# Designing a nanobody against Q9LMT1

The target is the protein with UniProt accession Q9LMT1.

Target sequence: MLEKESDLTAMEKPNNKHAADSFSSEDLVSPVKKAKKSEEVSGGGEAVAAVGNREAEEDKPSFVSEEKKEFLVEADVAEDKGARHTMEDVWVVLPDASLDFPGTLRCAHFAIYDGHGGRLAAEFAKKHLHLNVLSAGLPRELLDVKVAKKAILEGFRKTDELLLQKSVSGGWQDGATAVCVWILDQKVFVANIGDAKAVLARSSTTNELGNHTEAGNPLKAIVLTREHKAIYPQERSRIQKSGGVISSNGRLQGRLEVSRAFGDRHFKKFGVSATPDIHAFELTERENFMILGCDGLWEVFGPSDAVGFVQKLLKEGLHVSTVSRRLVKEAVKERRCKDNCTAIVIVFKRV

Starting nanobody, numbered sequentially along the chain: QVQLVESGGGLVQAGGSLRLSCAASGSTFSSYAMGWYRQAPGKQRELVAAIYSKGSTRYGDFVKGRFTISRGNAKNTVYLQMNSLSVEDTAVYYCAAEYTTEDSETGFYYTTDYWGQGTQVTVSS

Modelled complex:
């Protein structure tokens, strides 16, 4: 208990912790480190395959199993205040997210917390959510999808519970939406509360009917998250049953547009929930990259538009750090996004 | 399935104005963007204007403040007000929209781009 509270206090100052200091010792998001990690993993298979019989060279192609398909995960973030005076978006980029929970499964974690009414709830979620998910039993040795989803669900519940307690004692009115990704080995888990969004870029296949795409080989944009707004039927029903009033502008009590968030303590009694939607999918050769963004990004980019923008830059050979910066720069400078804008680009490279 | 129907094209003298409209049918309210593209003979299709779900707008560089995109009250209709037209604006104008469909088996939302049949705008000198 006491050590967790001192950790909370330490977290409150790391705006300098804009991950630069956290990344400096590891710098695992750098493409060089990810590329070297991929090379280390991929470097052993061919030598083993050479152990065959006398005619092994002729027999290698017919008896050599498919290469183990591994992914190098490269990611980076960019952020901009837009036209606001403050920055209430908070982010996490952890290509190695094991922390003090070692195991044989790869564990990566990425998140955007879009703060409203201040950044205190977003900063609290950054400090506590992933730790709470790990402590709730996120698999570290054997992948079990149900166990992983349960740990994520409990992590959200616990994080909000602790945040609400802190909000009472500290007088906090803050809230935050979240879009979160965990990668365990080759399975991706996406969890969200609110209106931040995750979009996957997946290779198109030629339709079995032989149809062609207009742009040759465009990537298809797949929206992995559902927005939680007070006006949507399931959310509206929960809010109204709790005595909440949704005004003509679509806001709960005339104030809160989102129906799910961390914090927002005065709205929890009206049915605002921190319960996430959770989806999972397997990484295959088709999944090229993901874009996580706060609502500011998606205000000026449709999903297909953003995927096309990122795909073009990646095809030009640009590093993911440049790609994320250019995506946010386009949103803010060229497309005049007025809100805080934060994007994480997560690239899956086959080795 | 979403269908887009354009109207308002036609013949106009240089310096004149036209207002294009596009009505979407068969959709839910989950559109991410709607807009207008144009294609002149022998040229590539190019963006004229786009309007996003929260009301932000974007224009092609050639518009130079002459055109205005807006969304109708029903949000399934978009308009393009075109002023100060010149001969270079002669083209087929296409409405386009990006909509989403939930895949009930996966729970993911696939995006699909929809295009209208196009409406001819001809600007005479």
């Amino acid at each position: 208990m006491l050590e967790k509270e001192s950790d909370l206090t330490a977290m409150e100052k790391p705006n300098n912790k804009h991950a630069a200091d956290s990344f400096s010792s590891e710098d695992l998001v750098s493409p060089v480190k990810k590329a070297k990690k991929s090379e280390e993993v991929s470097g052993g298979g061919e030598a083993v395959a050479a152990v065959g019989n006398r005619e092994a060279e002729e027999d290698k192609p017919s008896f050599v199993s498919e290469e183990k398909k591994e992914f190098l995960v490269e990611a980076d973030v960019a952020e901009d205040k837009g036209a606001r005076h403050t920055m209430e978006d908070v982010w996490v980029v952890l290509p190695d997210a094991s922390l003090d929970f070692p195991g044989t499964l790869r564990c990566a974690h990425f998140a955007i917390y879009d703060g409203h009414g201040g950044r205190l709830a977003a900063e609290f979620a950054k400090k506590h959510l992933h730790l709470n998910v790990l402590s709730a039993g996120l698999p570290r040795e054997l992948l079990d999808v149900k166990v992983a989803k349960k740990a994520i669900l409990e992590g959200f519940r616990k994080t909000d519970e602790l945040l609400l307690q802190k909000s009472v004692s500290g007088g906090w009115q803050d809230g935050a939406t979240a879009v979160c990704v965990w990668i365990l080995d080759q399975k991706v888990f996406v969890a969200n509360i609110g209106d931040a969004k995750a979009v996957l870029a997946r290779s198109s296949t030629t339709n079995e009917l032989g149809n062609h795409t207009e742009a040759g080989n465009p990537l298809k944009a797949i929206v992995l998250t559902r927005e939680h707004k007070a006006i949507y039927p399931q959310e509206r029903s929960r809010i109204q049953k709790s005595g909440g009033v949704i005004s003509s502008n679509g806001r709960l009590q005339g104030r809160l547009e989102v129906s799910r968030a961390f914090g927002d303590r005065h709205f929890k009694k009206f049915g605002v929930s921190a319960t996430p939607d959770i989806h999972a999918f397997e990484l295959t050769e088709r999944e090229n990259f993901m874009i996580l963004g706060c609502d500011g990004l998606w205000e000026v980019f449709g999903p297909s538009d953003a995927v096309g923008f990122v795909q073009k830059l990646l095809k030009e050979g640009l590093h993911v750090s440049t790609v994320s910066r250019r995506l946010v720069k386009e949103a803010v400078k060229e497309r005049r996004c007025k809100d805080n804008c934060t994007a994480i680009v997560i690239v899956f490279k086959r080795v | 399935q979403v269908q887009l129907v354009e109207s308002g094209g036609g013949l106009v003298q240089a310096g004149g104005s036209l207002r294009l409209s596009c009505a979407a049918s068969g959709s839910t309210f989950s559109s991410y963007a709607m807009g207008w593209y144009r294609q002149a003979p022998g040229k590539q299709r190019e963006l004229v204007a786009a309007i996003y779900s929260k009301g932000s707008t974007r224009y092609g560089d050639f518009v130079k403040g002459r055109f205005t995109i807006s969304r109708g009250n029903a949000k399934n209709t978009v308009y393009l007000q075109m002023n100060s037209l010149s001969v270079e604006d002669t083209a087929v104008y296409y409405c386009a929209a990006e909509y989403t469909t939930e895949d009930s088996e996966t729970g993911f939302y696939y995006t699909t781009d929809y295009w209208g049949q196009g409406t001819q705008v001809t600007v005479s000198s």

Every structure and every change in binding here comes from computation, not measurement.

## 1. Binder positions 32, 106 and 110

Problem: Does combining isoleucine in place of Tyr32, asparagine in place of Thr106 and methionine in place of Tyr110 favour or disfavour binding?

Solution: It disfavours predicted binding, so the starting design remains the running best. Position 32 lies in the binding loop CDR1, and the others lie in CDR3. Neither design can be placed reliably on the target, so contacts cannot explain the difference.

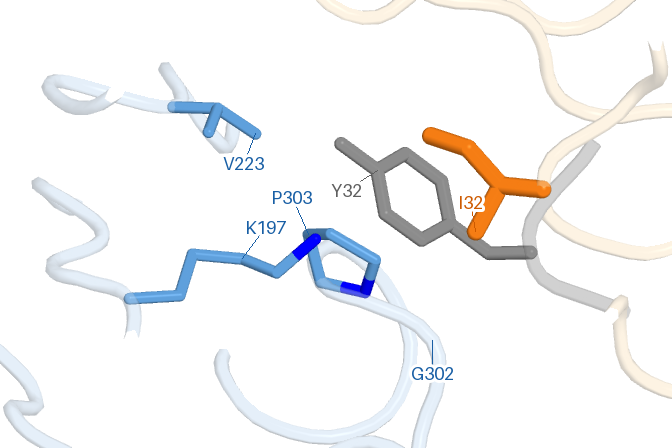
Isoleucine in place of Tyr32, with the old side chain gray, the new one orange, and target Lys197, Val223, Gly302 and Pro303 blue. Throughout, dashed lines are the polar contacts of just the one model drawn; only those that persist from model to model count as bonds in the text.

## 2. Binder position 106

Problem: Would arginine in place of Thr106 be a step backward for this binder?

Solution: Yes, predicted binding worsens, and the mutation is dropped. A small polar side chain in CDR3 becomes long and positively charged, but with the binding geometry still uncertain, no particular contact can be blamed.

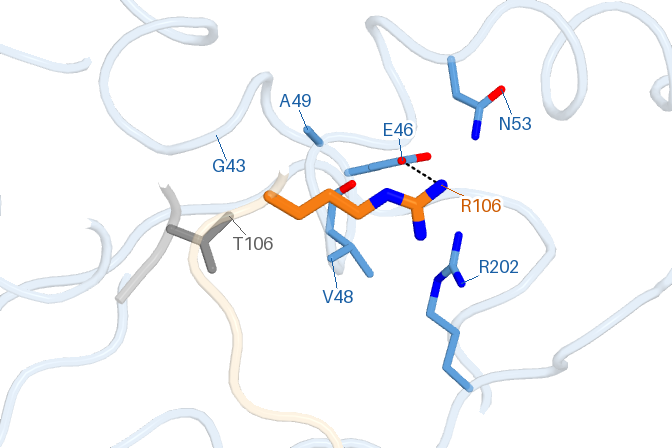
Arginine in place of Thr106, with the old binder overlaid on the new pose and target residues including Glu46, Asn53 and Arg202.

## 3. Binder positions 108 and 113

Problem: Would tryptophan in place of Phe108 and tyrosine in place of Asp113 disrupt binding?

Solution: No, they enhance predicted binding, and this variant becomes the running best. The nanobody now takes a well-defined position. In CDR3, Trp108 rests against target Leu200, Arg202, Ile222, Leu224 and Phe281, while Tyr113 lies against target Ser304. A large ring plausibly suits the mostly hydrophobic patch around position 108, although neither mutation can be credited alone.

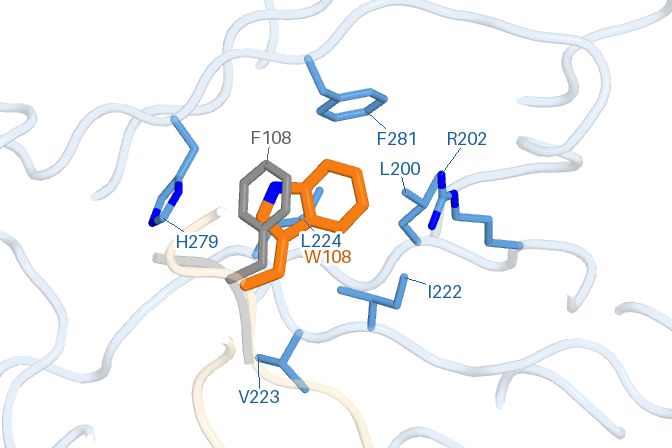
Tryptophan in place of Phe108, with the old binder overlaid on the new pose and target residues including Leu200, Ile222, Leu224 and Phe281.

## 4. Binder positions 56, 102, 108 and 109

Problem: I'm deciding whether to order a variant with arginine in place of Ser56, isoleucine in place of Glu102, serine in place of Trp108 and threonine in place of Tyr109. Should it bind better or worse than the running best?

Solution: Far worse; predicted binding drops sharply, and the variant, which no longer docks reliably, is discarded. In the running best, Ser56 in CDR2 only grazes target Glu299 and Val300, and Glu102 in CDR3 has no lasting contact. Trp108, however, covers the hydrophobic patch, and Tyr109 leans on target Val223 while their backbones hydrogen-bond. Losing these rings is a likely cause, though it is not tested separately.

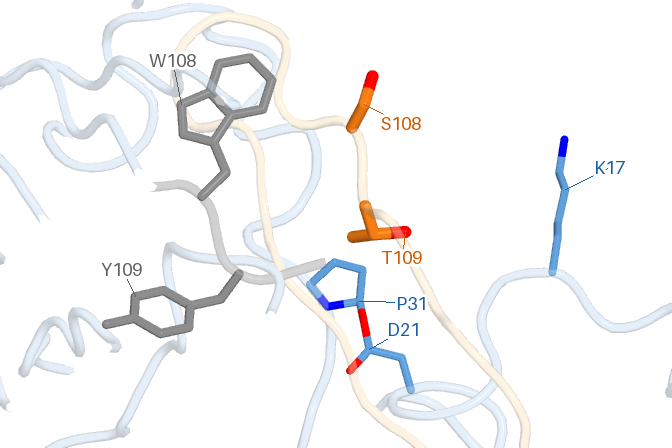
Threonine in place of Tyr109 and serine in place of Trp108, with the old binder overlaid on the new pose and target Lys17, Asp21 and Pro31.

## 5. Binder positions 32, 54 and 108

Problem: Methionine in place of Tyr32, arginine in place of Lys54 and glutamine in place of Trp108 would impair recognition of the target. True?

Solution: True, modelled recognition is badly impaired, and the running best stands. Beforehand, Tyr32 touches target Val223 and Pro303. Lys54 in CDR2 forms a salt bridge with target Asp295, close to target Glu299 and the like-charged Lys229. Afterwards, no dependable binding geometry remains. Arginine preserves the charge, whereas glutamine is a polar substitute for a ring, so suspicion again falls on position 108, without clearing the other mutations.

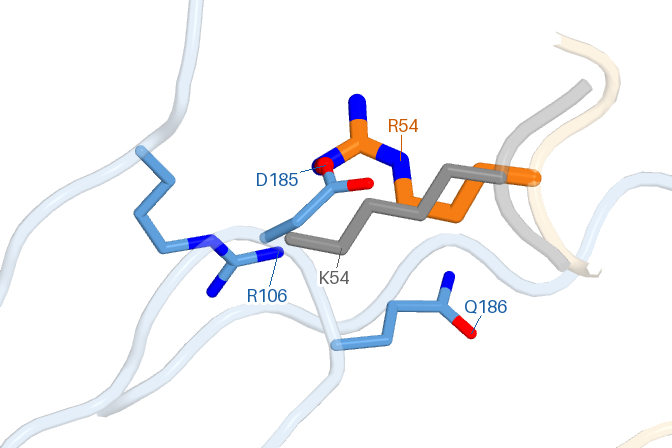
Arginine in place of Lys54, with the old binder overlaid on the new pose and target Arg106, Asp185 and Gln186.

## 6. Binder positions 99, 100, 108, 109 and 112

Problem: Consider valine in place of Tyr99, glutamate in place of Thr100, phenylalanine in place of Trp108, tryptophan in place of Tyr109 and glutamate in place of Thr112. Do these CDR3 mutations favour or disfavour binding?

Solution: They strongly favour predicted binding, and all are carried forward. Where Thr100 only brushes target Val223, Glu100 forms a salt bridge with target Arg226. Trp109 keeps the packing and backbone hydrogen bond with target Val223 and also reaches that arginine. Phe108 sits against target Ile222, Leu224 and His279, so tryptophan is not essential there. Position 99 still has no regular partner, and position 112 gains only a light touch on target Ser304.

As the binder shifts, its Asp103 gains a salt bridge with target Lys220 and its Tyr110 leaves target Ile222. Better charge pairing may explain the gain, but the credit belongs to the whole set.

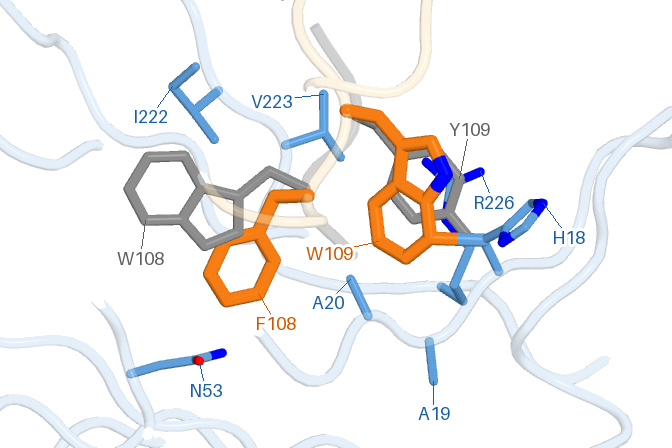
Phenylalanine in place of Trp108 and tryptophan in place of Tyr109, with target residues including Ile222, Val223 and Arg226.

## 7. Binder positions 33, 101 and 109

Problem: Would valine in place of Ala33, valine in place of Thr101 and tyrosine in place of Trp109 be a step backward?

Solution: Yes, predicted binding worsens greatly, and none is kept. Neither Ala33 in CDR1 nor Thr101 in CDR3 consistently touches the target, yet the variant has no reliable placement. Tyrosine at 109 already supports a defined interface in variant 3, so one possibility is that a new valine disturbs the shape of the loops.

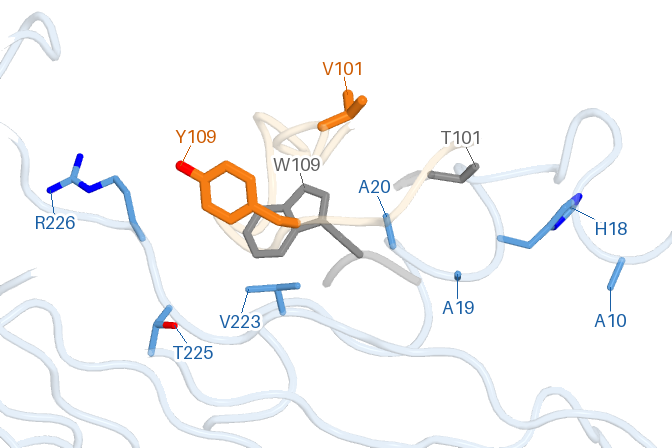
Tyrosine in place of Trp109 and valine in place of Thr101, with target residues including Val223, Thr225 and Arg226.

## 8. Binder positions 31, 101 and 109

Problem: Would aspartate in place of Ser31, valine in place of Thr101 and tyrosine in place of Trp109 disrupt binding?

Solution: No, predicted binding looks about the same, and the running best stays. Positions 31, in CDR1, and 101 lack stable contacts before and after. Tyr109 keeps the backbone hydrogen bond but loses the packing against target Val223 and Arg226, while a shift brings binder Tyr110 onto target Ile222. Since this variant shares its CDR3 mutations with variant 7, binder Val33 looks the likely culprit there, unless Asp31 compensates here.

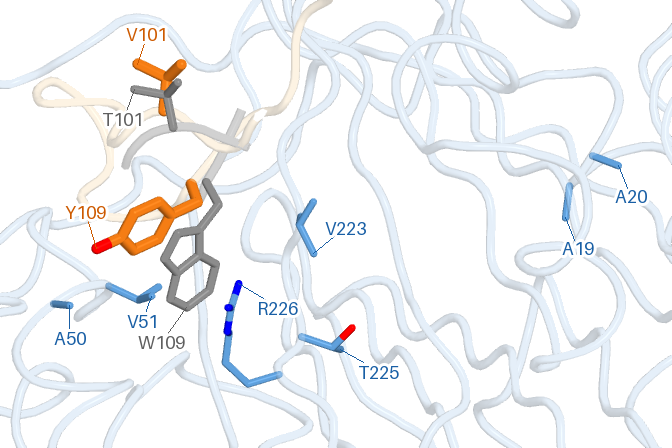
Tyrosine in place of Trp109 and valine in place of Thr101, with target residues including Ala19, Val223 and Arg226.

## 9. Binder positions 28, 106 and 109

Problem: I'm considering ordering isoleucine in place of Thr28, isoleucine in place of Thr106 and tyrosine in place of Trp109. Should this variant bind better or worse than the running best?

Solution: Worse; computed binding drops, and the variant is set aside. Position 28 in CDR1 stays without a firm contact. Ile106 presses on target Ile222, where threonine only skims target Arg202 and Ile222. Tyr109 retains its backbone bond and its contact with target Arg226 but stops packing against target Val223. The binder also moves, bringing its Glu98 against target Pro303. These mixed changes give no clear explanation, and they show that added contacts need not improve a prediction.

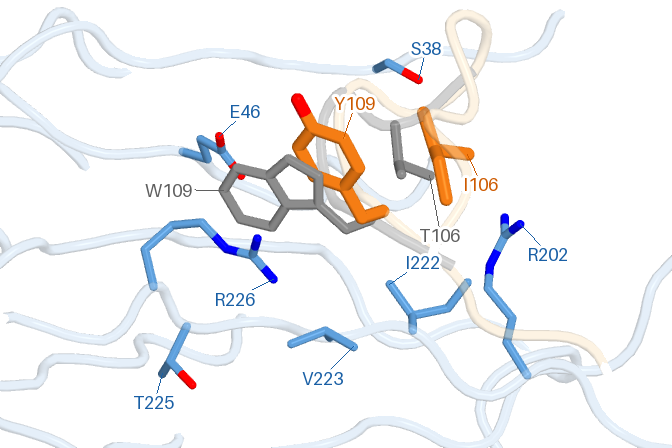
Tyrosine in place of Trp109 and isoleucine in place of Thr106, with target residues including Arg202, Ile222, Val223 and Arg226.

## 10. Binder position 60

Problem: Alanine in place of Gly60 would impair recognition of the target. True?

Solution: True, recognition is predicted to suffer, so glycine stays. Neither residue at this framework position holds the target, but the binder shifts. Its Tyr52 loses packing with target Phe301 and its Glu98 with target Ser304, while its Tyr32 and Ala33 meet the target stretch from Glu12 to Pro14. Glycine allows backbone shapes that alanine resists, so the effect may be indirect.

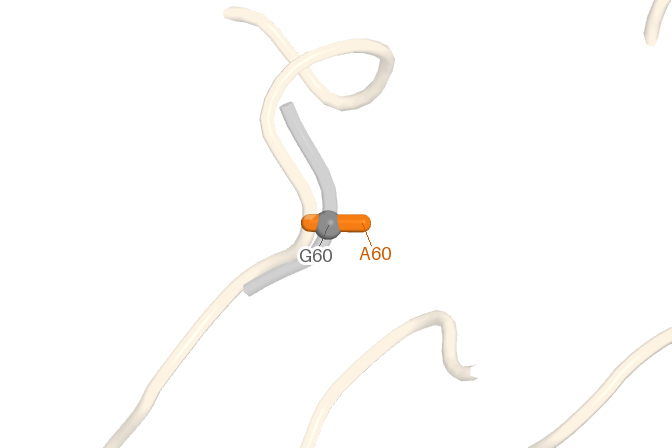
Alanine in place of Gly60, with the old binder overlaid on the new pose and no target residue near enough to draw.

## 11. Binder position 29

Problem: Does glutamate in place of Phe29 favour or disfavour binding?

Solution: It favours predicted binding and joins the running best. A hydrophobic ring in CDR1 gives way to a negative charge, and the binder repositions. Neither side chain has a persistent target partner, so direct contacts do not explain the gain.

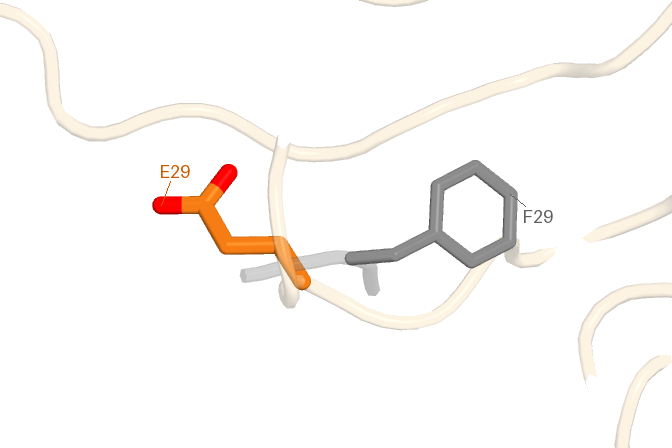
Glutamate in place of Phe29, with no target residue near enough to draw.

## 12. Binder position 111

Problem: Would glutamine in place of Thr111 be a step backward?

Solution: Yes, predicted binding becomes far worse, and threonine is retained. In CDR3, Thr111 lies against target Pro303, and its hydroxyl hydrogen-bonds to the backbone and side chain of target Ser304. Glutamine loses those side-chain bonds, although it keeps the main-chain bonds to target Ala221 and Ser304 and adds packing with target Ala221 and Val223.

The binder also shifts, pulling its Tyr52 off target Glu299 and Val300. New links from binder Glu29 and Ser30 to target Lys33 and Lys37 do not compensate. The site appears to suit a short hydroxyl-bearing side chain that a longer amide cannot imitate.

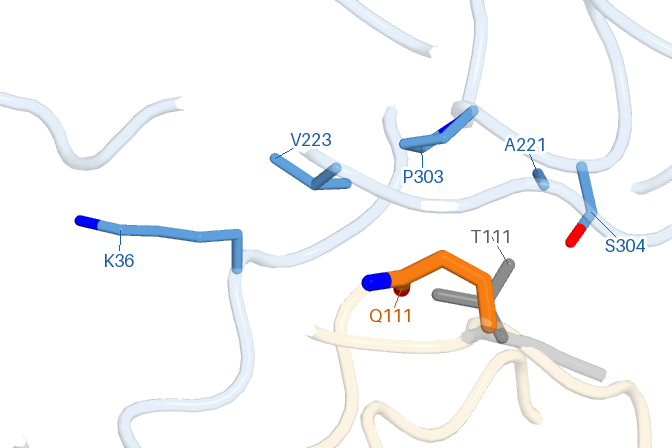
Glutamine in place of Thr111, with the old binder overlaid on the new pose and target residues including Ala221, Val223, Pro303 and Ser304.

## 13. Binder positions 28, 29 and 104

Problem: Would isoleucine in place of Thr28, phenylalanine in place of Glu29 and glutamate in place of Ser104 disrupt binding?

Solution: No, modelled binding looks largely undisturbed, and the running best is unchanged. The binder moves, but none of these CDR1 and CDR3 positions engages the target consistently, before or after. Restoring Phe29 undoes variant 11 at no clear cost, so the other mutations may offset it.

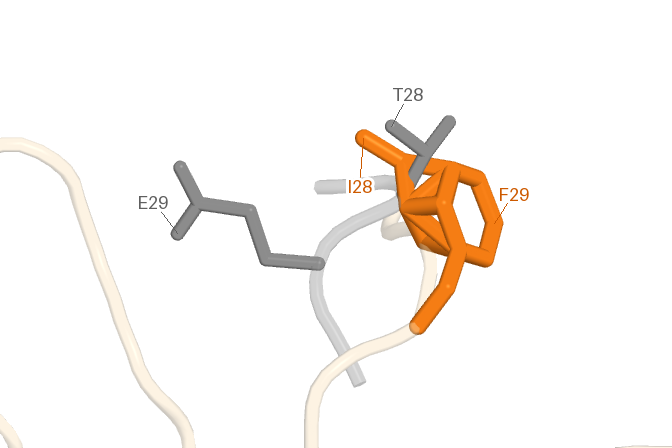
Phenylalanine in place of Glu29 and isoleucine in place of Thr28, with no target residue near enough to draw.

## 14. Binder position 52

Problem: If I order tryptophan in place of Tyr52, should I expect better or worse binding than the running best?

Solution: Slightly worse; predicted binding dips, and tyrosine stays. In CDR2, Tyr52 lies against target Glu299, Val300 and Phe301 and hydrogen-bonds to that valine's backbone. Tryptophan keeps most of this but trades target Phe301 for target Phe23. In the accompanying shift, binder Gln1 meets target Lys13, binder Ala33 meets target Phe23, binder Lys54 moves away from target Lys229, and binder Arg58 loses its packing with target Arg335. The larger ring may fit a little less well.

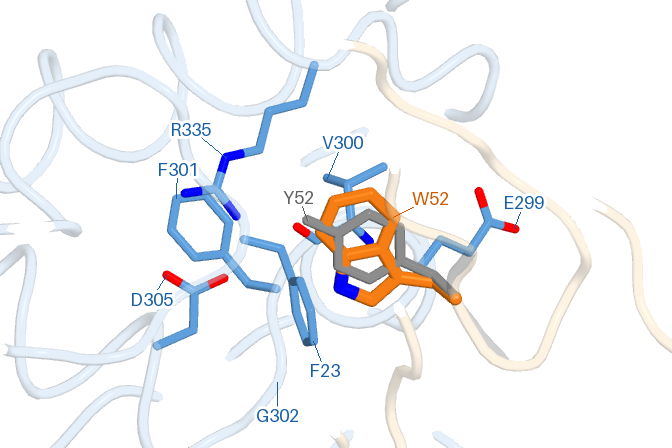
Tryptophan in place of Tyr52, with the old binder overlaid on the new pose and target residues including Phe23, Glu299, Val300 and Phe301.

## What this target wants from a binder

The overall best is variant 11, which has a confidently modelled interface and is predicted to bind far better than the start. It carries Glu29, Val99, Glu100, Trp109, Glu112 and Tyr113.

Final sequence: QVQLVESGGGLVQAGGSLRLSCAASGSTESSYAMGWYRQAPGKQRELVAAIYSKGSTRYGDFVKGRFTISRGNAKNTVYLQMNSLSVEDTAVYYCAAEVETEDSETGFWYTEYYWGQGTQVTVSS

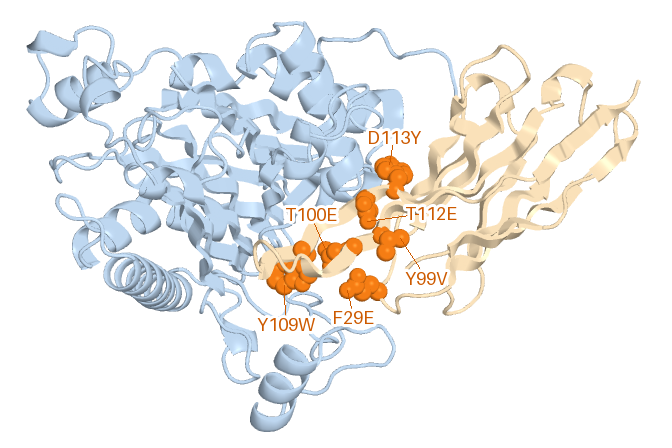
The final complex, with the target pale blue, the binder pale orange and side chains that differ from the start as orange spheres.

The predictions favour a CDR3 that pairs with a target strand, with the backbones of binder residues 109 and 111 bonded to target Val223 and Ala221. They favour an aromatic ring at 108 against target Ile222, Leu224, His279 and Phe281, and another at 109, where the best design has tryptophan. The clearest single preference is threonine at 111, which joins binder Glu98 and Tyr113 around target Ser304.

Around this core, the favoured design matches charges: binder Glu100 with target Arg226, Asp103 with target Lys220, Glu105 with target Arg202 and Arg286, Lys54 with target Asp295, and Arg58 with target Asp305. None of these pairs is tested alone. Binder Tyr32 covers target Pro303, Tyr52 covers target Glu299 to Phe301, and Glu29 helps for reasons the contacts leave open.

In the binder, the predictions argue against glutamine at 111, alanine at 60, arginine at 106 in the starting design and, mildly, tryptophan at 52. Polar replacements for the ring at 108 and valine at 33 also look risky, though that evidence comes only from combined mutations.